# Shaping a nanobody against a DUF4160 protein

The target was a DUF4160 domain-containing protein from Longimicrobium sp.

Target sequence: MPTVLRVADFAFSFYSNEHEPAHVHATNGDGTAVIEIQTGRIMQELGQIRKKDVRRAVVLVAEHKDQLQSAWTDFAFRRGARK

Starting nanobody, numbered sequentially along the chain: QVQLQESGGGLVQAGGSLRLSCAASERDSSISGMGWFRQGPGKEREFAAAISWSGDSTYYADSVKGRFTISRDNDKNTVYLQMNSLKPDDTAVYYCAALDLGPRSNYNDFGDNFYWGQGTQVTVSS

Predicted starting complex, target first:
């Protein structure tokens, strides 16, 4: 999945699942936090990502919320054409 | 329920310009952006341009970059597509769409995340 934001040691990317709310995968060297963009809710933790880094990722999603929501708009429109 | 009404389509010579408009019947708080798809003769529907409510960011398909500009009203109920340097290959039905982040009862494909207009024909003659 292409990276939509790189901040600190995180790469943020989207998965293509039409059955889930807007969310982003924040991936560092240890693992991934899956975070709902509108609320900052942690949906999933994958790999061995440290709790301090999950908390950092939630803060970064909130700080970049407008950018991530705009990137989700681009992502959704490009996928909507494929019907 | 949101209804979308397109306008501004028509016949134009290659190199010409047209401006499409799309008005939403009401503002829905779950709408996060609006944009345009197009479907040419014998082709699949394709993305053309979109604008996000967050930060007013704009996005374009490679085929229209530099020639098309999407914008919206201050009240956020109407979006426009300014189409310049039109080519015969731009001939298509143009559909306005609004991306809805609210819950839906049926998600059969990603297009179900959108409200759709009825379409407006753009024909570019050589």
């Amino acid at each position: 999945m292409p990276t939509v934001l790189r901040v600190a040691d995180f790469a943020f990317s989207f998965y293509s699942n039409e059955h889930e709310p807007a969310h982003v995968h924040a991936t560092n060297g240890d693992g991934t936090a899956v975070i709902e963009i509108q609320t900052g809710r942690i949906m999933q933790e994958l790999g061995q990502i440290r709790k301090k880094d999950v908390r950092r990722a939630v803060v970064l999603v909130a700080e970049h919320k407008d950018q991530l929501q705009s990137a989700w708009t681009d992502f959704a429109f490009r996928r909507g054409a494929r019907k | 329920q949101v209804q979308l009404q397109e306008s501004g389509g028509g016949l134009v010579q290659a190199g010409g310009s047209l401006r499409l408009s799309c008005a939403a019947s009401e503002r829905d708080s779950s709408i996060s952006g609006m944009g345009w798809f197009r479907q040419g003769p014998g082709k699949e529907r394709e993305f053309a341009a979109a604008i996000s409510w967050s930060g007013d960011s704009t996005y374009y398909a490679d085929s229209v970059k530099g020639r098309f500009t999407i914008s919206r009203d201050n009240d956020k109920n109407t979006v426009y597509l300014q189409m310049n340097s039109l080519k015969p290959d731009d001939t298509a039905v143009y559909y306005c769409a609004a991306l809805d982040l609210g819950p839906r009862s049926n998600y059969n494909d990603f297009g179900d995340n959108f409200y759709w207009g009825q379409g407006t024909q753009v024909t570019v003659s050589s």

Nothing here was measured: all structures and binding effects are computational predictions.

## Around the target's helical surface

The first candidate was A50F+G111S. In the binder, A50 of CDR2 lay against target F77, while G111 of CDR3 grazed target G80. With the pair, predicted affinity fell sharply. No reliable pose emerged, and the starting design remained the incumbent. A phenylalanine may not fit where alanine met F77, although the two mutations could not be separated here.

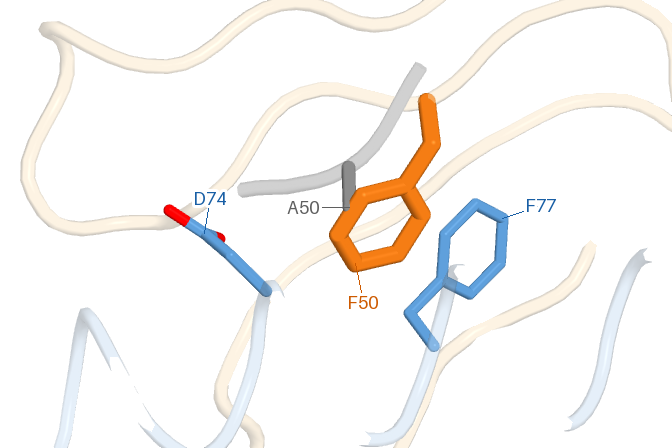
A50F near target D74 and F77, with the old side chain gray, the new one orange and target residues blue. In every panel, a dashed line is a polar contact in that particular model; only those that persist from model to model count as bonds in the text.

Next came L99K+D109R, both in CDR3. Binder L99 had rested on target T73, A76 and F77, and D109 on target K83. The predicted affinity verdict was a steep decline from the incumbent, with no credible pose. Lysine may have brought charge into a largely nonpolar patch, or arginine may have repelled K83.

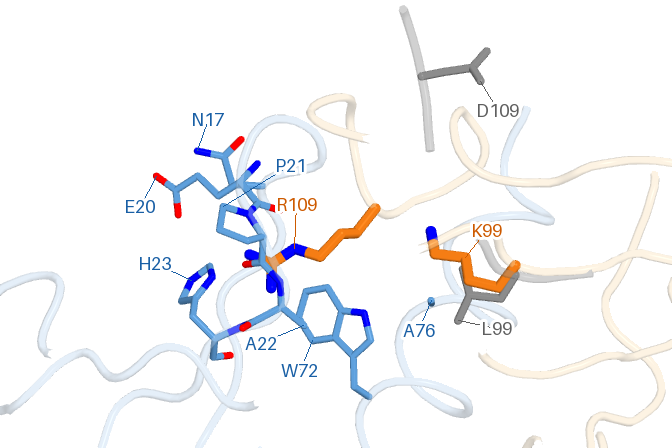
L99K+D109R overlaid on the earlier pose, with target residues including E20, W72 and A76.

G55L changed a CDR2 glycine that had no stable contact with the target. Swapping in leucine gave a stronger predicted binder, which became the incumbent. L55 lay against target D66, binder S54 settled against target Q69 and S70, and binder S52 moved its hydrogen bond from target S70 to T73. The added side chain probably helped seat CDR2 along the helix.

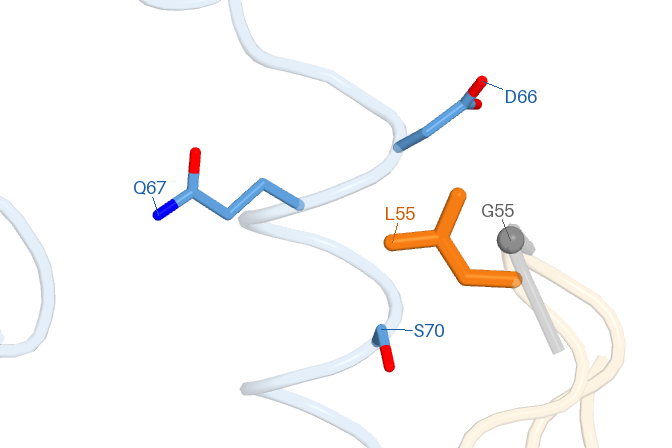
G55L beside target D66, Q67 and S70.

Y59R replaced a CDR2 tyrosine that hydrogen-bonded to target S70, including its backbone, and leaned on target D74. It was likely a setback for predicted binding. Arginine formed a salt bridge with D74, but gave up the S70 bonds and came close to the positive target R78. Binder F47 also lost contact with R78. The salt bridge apparently did not repay those costs.

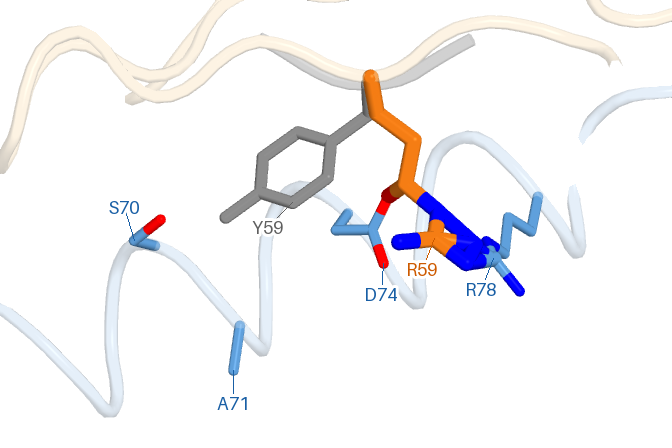
Y59R among target S70, A71, D74 and R78.

P103K+N108G moved to CDR3, where P103 brushed target P21 and N108 had no lasting contact. Modeling suggested that the binder retained about the same affinity, and the incumbent stayed. K103 only skimmed target E20, and G108 target E18. The lysine formed no salt bridge, which may explain why its charge brought little.

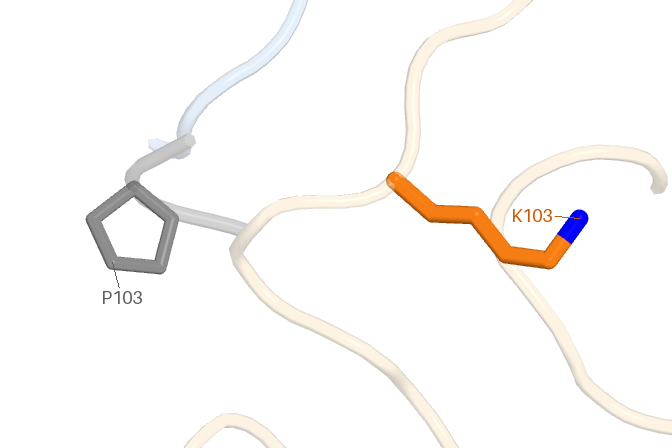
P103K, with the old binder overlaid on the new pose and no target residue near enough to draw.

In G33M+N113D, the CDR1 glycine had grazed target F77, and the CDR3 asparagine had no consistent partner. Carrying both, the binder was severely impaired in predicted binding. M33 pressed against target D74 and F77, D113 found no partner, and the pose shifted, costing binder F47 its contact with F77 and binder S52 its bond to target T73. Methionine may have wedged the surfaces out of register, though the new negative charge could also have contributed.

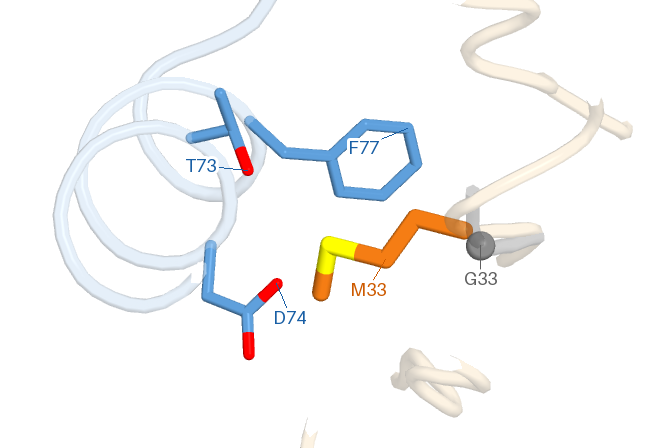
G33M near target T73, D74 and F77, with the old binder overlaid on the new pose.

S52T+F110L followed. Binder S52 sat against target S70 and T73, hydrogen-bonding to the latter, while F110 in CDR3 had no stable contact in this incumbent. With these mutations, predicted affinity fell. T52 bonded to S70 instead, and L110 remained unengaged. Binder S54 lost its packing on target Q69 and S70, and binder L101 left target Q38. Threonine's extra methyl group may have disturbed CDR2, but its effect was not isolated.

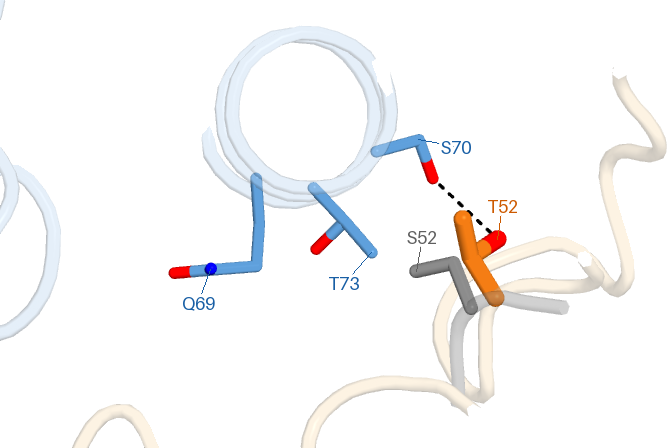
S52T beside target Q69, S70 and T73.

S32G+L99F paired a CDR1 serine that lightly touched target Q69 and T73 with the leucine on target T73, A76 and F77. The affinity prediction was a large decline from the incumbent. No dependable pose was found, possibly because the space that held leucine could not take a rigid ring.

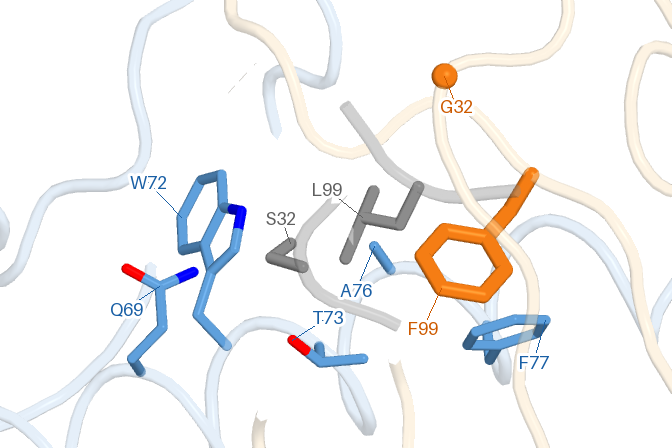
S32G+L99F with target Q69, W72, T73, A76 and F77.

D112K+F114S altered two CDR3 residues: D112 had no regular contact, whereas F114 lay on target A76 and F77. With the two swapped in, the binder ended up far weaker in the prediction, without a convincing pose. Serine would remove much of the nonpolar cover on that patch, a plausible cause, although the charge reversal might also have mattered.

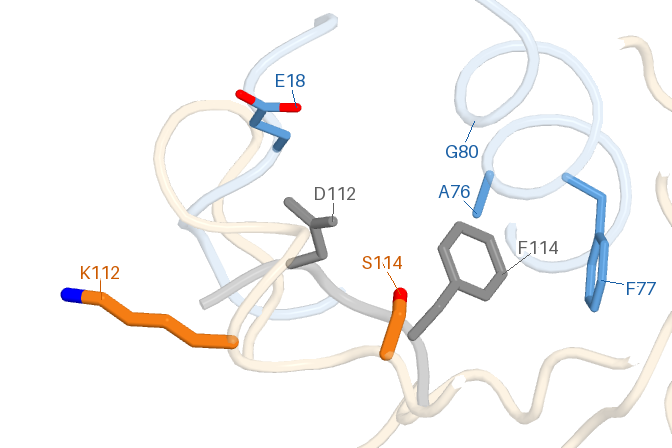
D112K+F114S overlaid on the earlier pose, near target E18, A76, F77 and G80.

## CDR3, the target's loops and the neighboring helix

S32G+D109Y revisited the serine that brushed target Q69 and T73, along with an aspartate that no longer held a stable contact. The pair was likely an improvement in predicted binding, and it became the incumbent. G32 only grazed T73 and Y109 had no steady partner, so their own contacts did not explain the gain. Elsewhere, binder S54 gained a hydrogen bond to Q69, and binder L101 a backbone-to-backbone bond with target A22, suggesting that the loops had resettled. Since S32G was tolerated here, L99F was the likelier cause of the earlier loss.

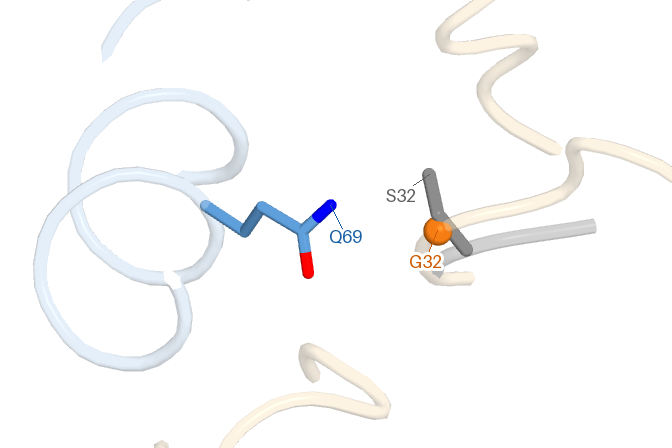
S32G near target Q69.

G111S was then tried alone, at a glycine that now skimmed target E18 and H19. Modeling suggested essentially unchanged affinity, and the mutation was not kept. S111 brushed target G80, and binder F110 came to rest on target W72, A76 and R79 without evident benefit. This pointed to A50F as the trouble in the first candidate, albeit in a different background.

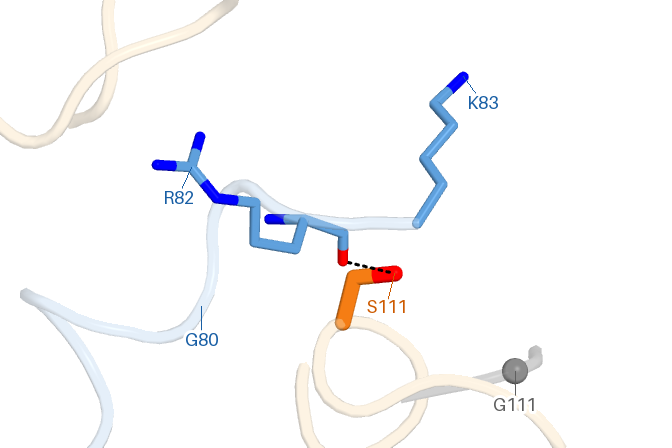
G111S near target G80, R82 and K83, with the old binder overlaid on the new pose.

L101V+G102F changed neighbors in CDR3. L101 made the backbone bond to target A22 and lay against A22 and Q69, while G102 just reached target P21 and Q38. Carrying the pair, the binder was badly impaired in predicted binding and had no trustworthy pose. Valine may have been too short, or phenylalanine too bulky beside the backbone pairing.

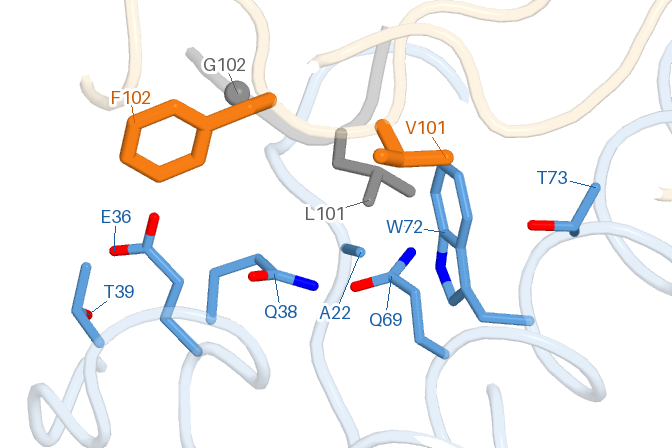
L101V+G102F with target residues including A22, E36, Q38 and Q69.

S52Y+N113K replaced the serine nestled against target S70 and bonded to T73, and an asparagine that now lightly touched target H19, E20 and W72. With both, predicted affinity dropped a long way. No reliable pose remained. Tyrosine could have crowded the helix, or lysine could have unsettled CDR3.

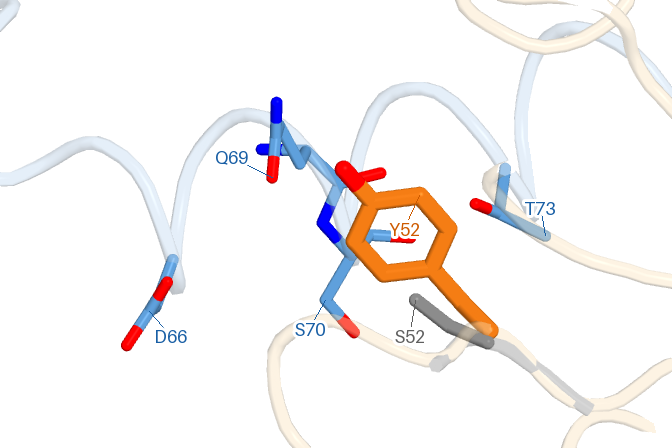
S52Y overlaid on the earlier pose, beside target D66, Q69, S70 and T73.

L101F+G102S returned to the leucine on target A22 and Q69 and the glycine near target P21 and Q38. The predicted affinity verdict was an improvement, and this became the incumbent. F101 kept the backbone bond and both packing partners, and also reached target Q38 and W72. S102 only brushed target P21, E36 and Q38, while binder P103 shifted from P21 to target E20. The ring plausibly filled the space between loop and helix, though serine may have shared the credit.

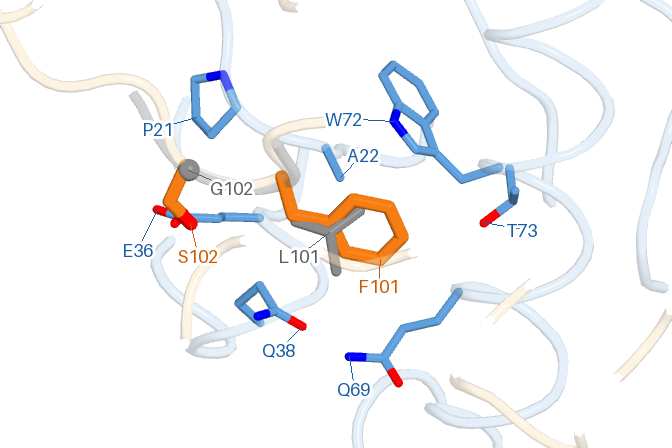
L101F+G102S with target residues including A22, Q38, Q69 and W72.

Y109L changed a binder tyrosine with no lasting target contact. Swapping in leucine left predicted binding much like the incumbent's, so tyrosine stayed. Leucine found no partner either, suggesting that an aromatic ring was not essential here.

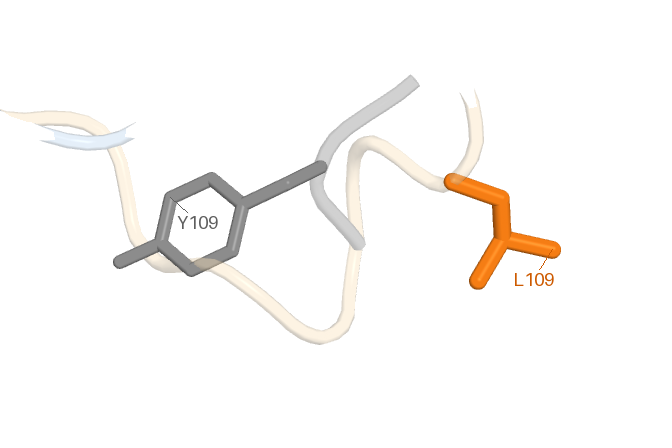
Y109L, with the old binder overlaid on the new pose and no target residue near enough to draw.

## CDR2 along the helix

L55D+S57T replaced the leucine on target D66 and a serine hydrogen-bonded to target S70. It was likely a major setback for predicted binding. D55 bonded to S70 but no longer packed on D66, and T57 only grazed S70. The bonds from binder S52 to target T73 and from binder S54 to target Q69 disappeared. An acid near D66 may have been unwelcome, and threonine may have further disrupted the network.

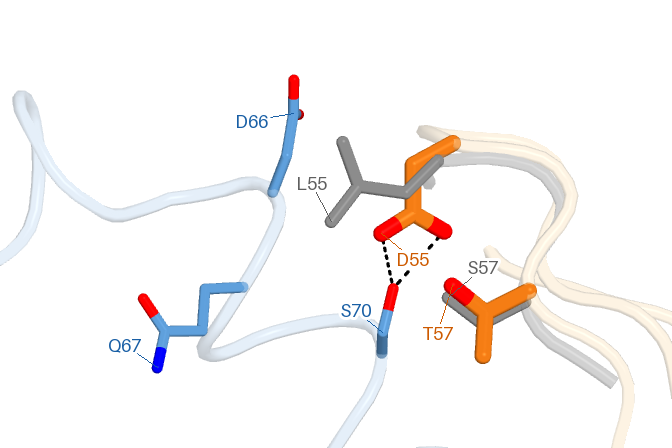
L55D+S57T beside target D66, Q67 and S70.

## CDR3 near the target's E18 to E20 loop

N113L removed a binder asparagine that by now hydrogen-bonded to the backbone of target E20. Modeling suggested that the binder lost much of its affinity, and no credible pose was found. Leucine's side chain cannot make that bond. The earlier aspartate and lysine candidates also fared badly, though with second mutations and before the bond appeared, so asparagine may help shape CDR3 as well.

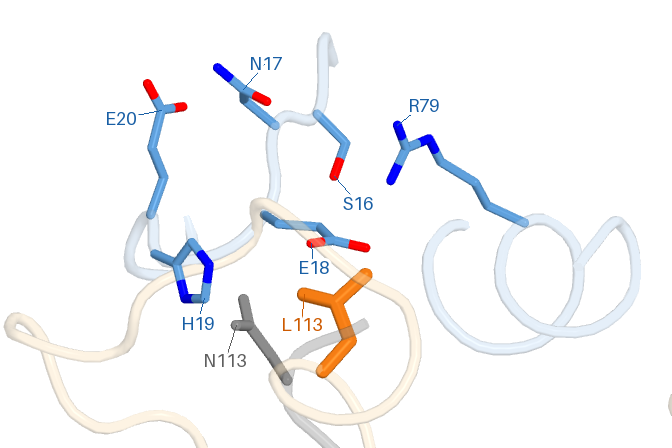
N113L overlaid on the earlier pose, with target residues including E18, H19, E20 and R79.

N108G+N113L changed that same E20-bonded asparagine together with binder N108, which had no stable contact. Carrying both, the binder was greatly impaired in predicted binding, again without a dependable pose. N113L alone had been enough for such a loss, and glycine's flexibility evidently did not rescue it.

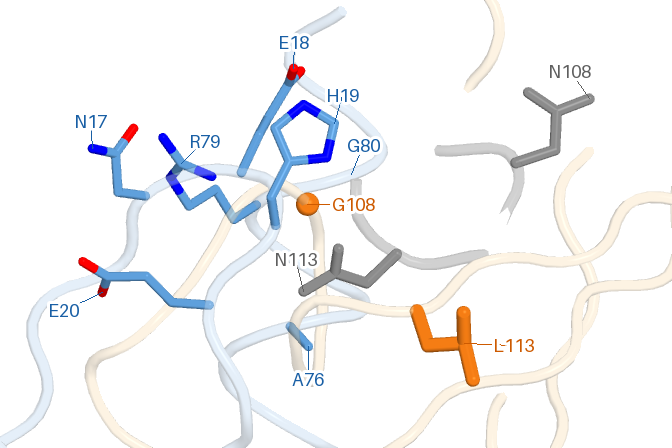
N108G+N113L overlaid on the earlier pose, with target residues including H19, E20 and A76.

N106E+N108G changed two CDR3 asparagines, neither in regular contact with the target. With these mutations, predicted affinity stayed about where it was, as did the incumbent. Neither new residue engaged the target, consistent with both positions lying outside the working interface.

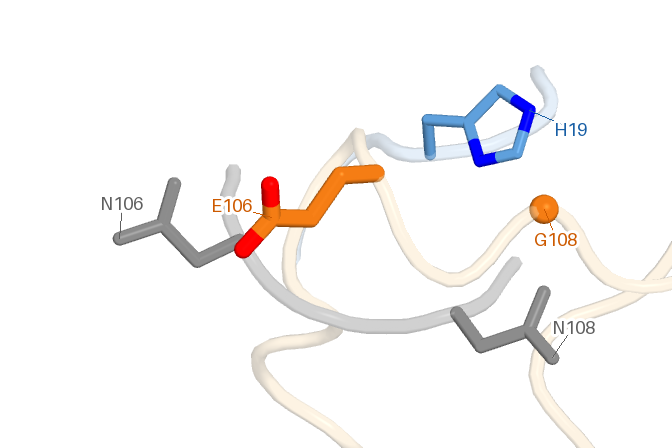
N106E+N108G near target H19, with the old binder overlaid on the new pose.

## What this target wants from a binder

The best design carried S32G+G55L+L101F+G102S+D109Y. It was predicted to bind far better than the starting nanobody, with a confidently modeled interface.

Final sequence: QVQLQESGGGLVQAGGSLRLSCAASERDSSIGGMGWFRQGPGKEREFAAAISWSLDSTYYADSVKGRFTISRDNDKNTVYLQMNSLKPDDTAVYYCAALDFSPRSNYNYFGDNFYWGQGTQVTVSS

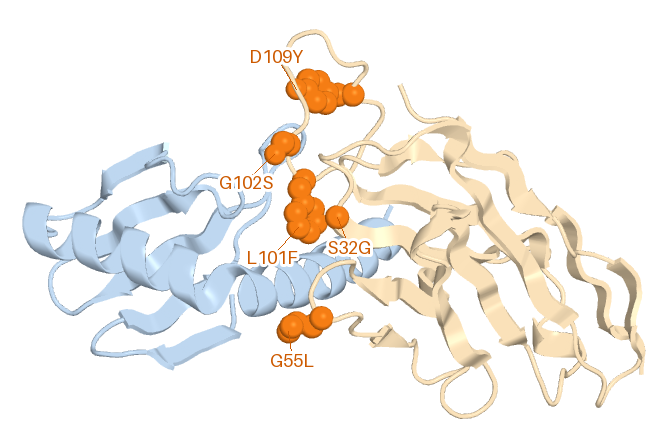
The final complex, with the target pale blue, the binder pale orange and side chains that differ from the start as orange spheres.

The predictions favored nonpolar cover around target F77, supplied by binder F37, F47, A50, L99 and F114. Candidates that enlarged binder positions 33 or 50, put lysine or phenylalanine at 99, or shrank 114 all fared badly, though each carried a second mutation.

Along target D66 to D74, they favored small hydrogen-bonding serines at binder positions 52, 54 and 57, leucine at 55 and tyrosine at 59. The backbone of binder Y60 added a bond to target R78. Candidates with bulkier residues at 52 or 57, an acid at 55 or arginine at 59 lost ground.

At the target's loops, they favored phenylalanine at binder position 101, reaching target Q38, Q69 and W72 while its backbone paired with A22, and a small neighbor at 102. Binder N113, bonded to the backbone of target E20, was best left alone. The substitutions tried at binder positions 103, 106, 108 and 111, and leucine for tyrosine at 109, made little predicted difference. Overall, the predictions favored close fit and preserved hydrogen bonds, and no candidate that introduced a charged side chain improved on its incumbent.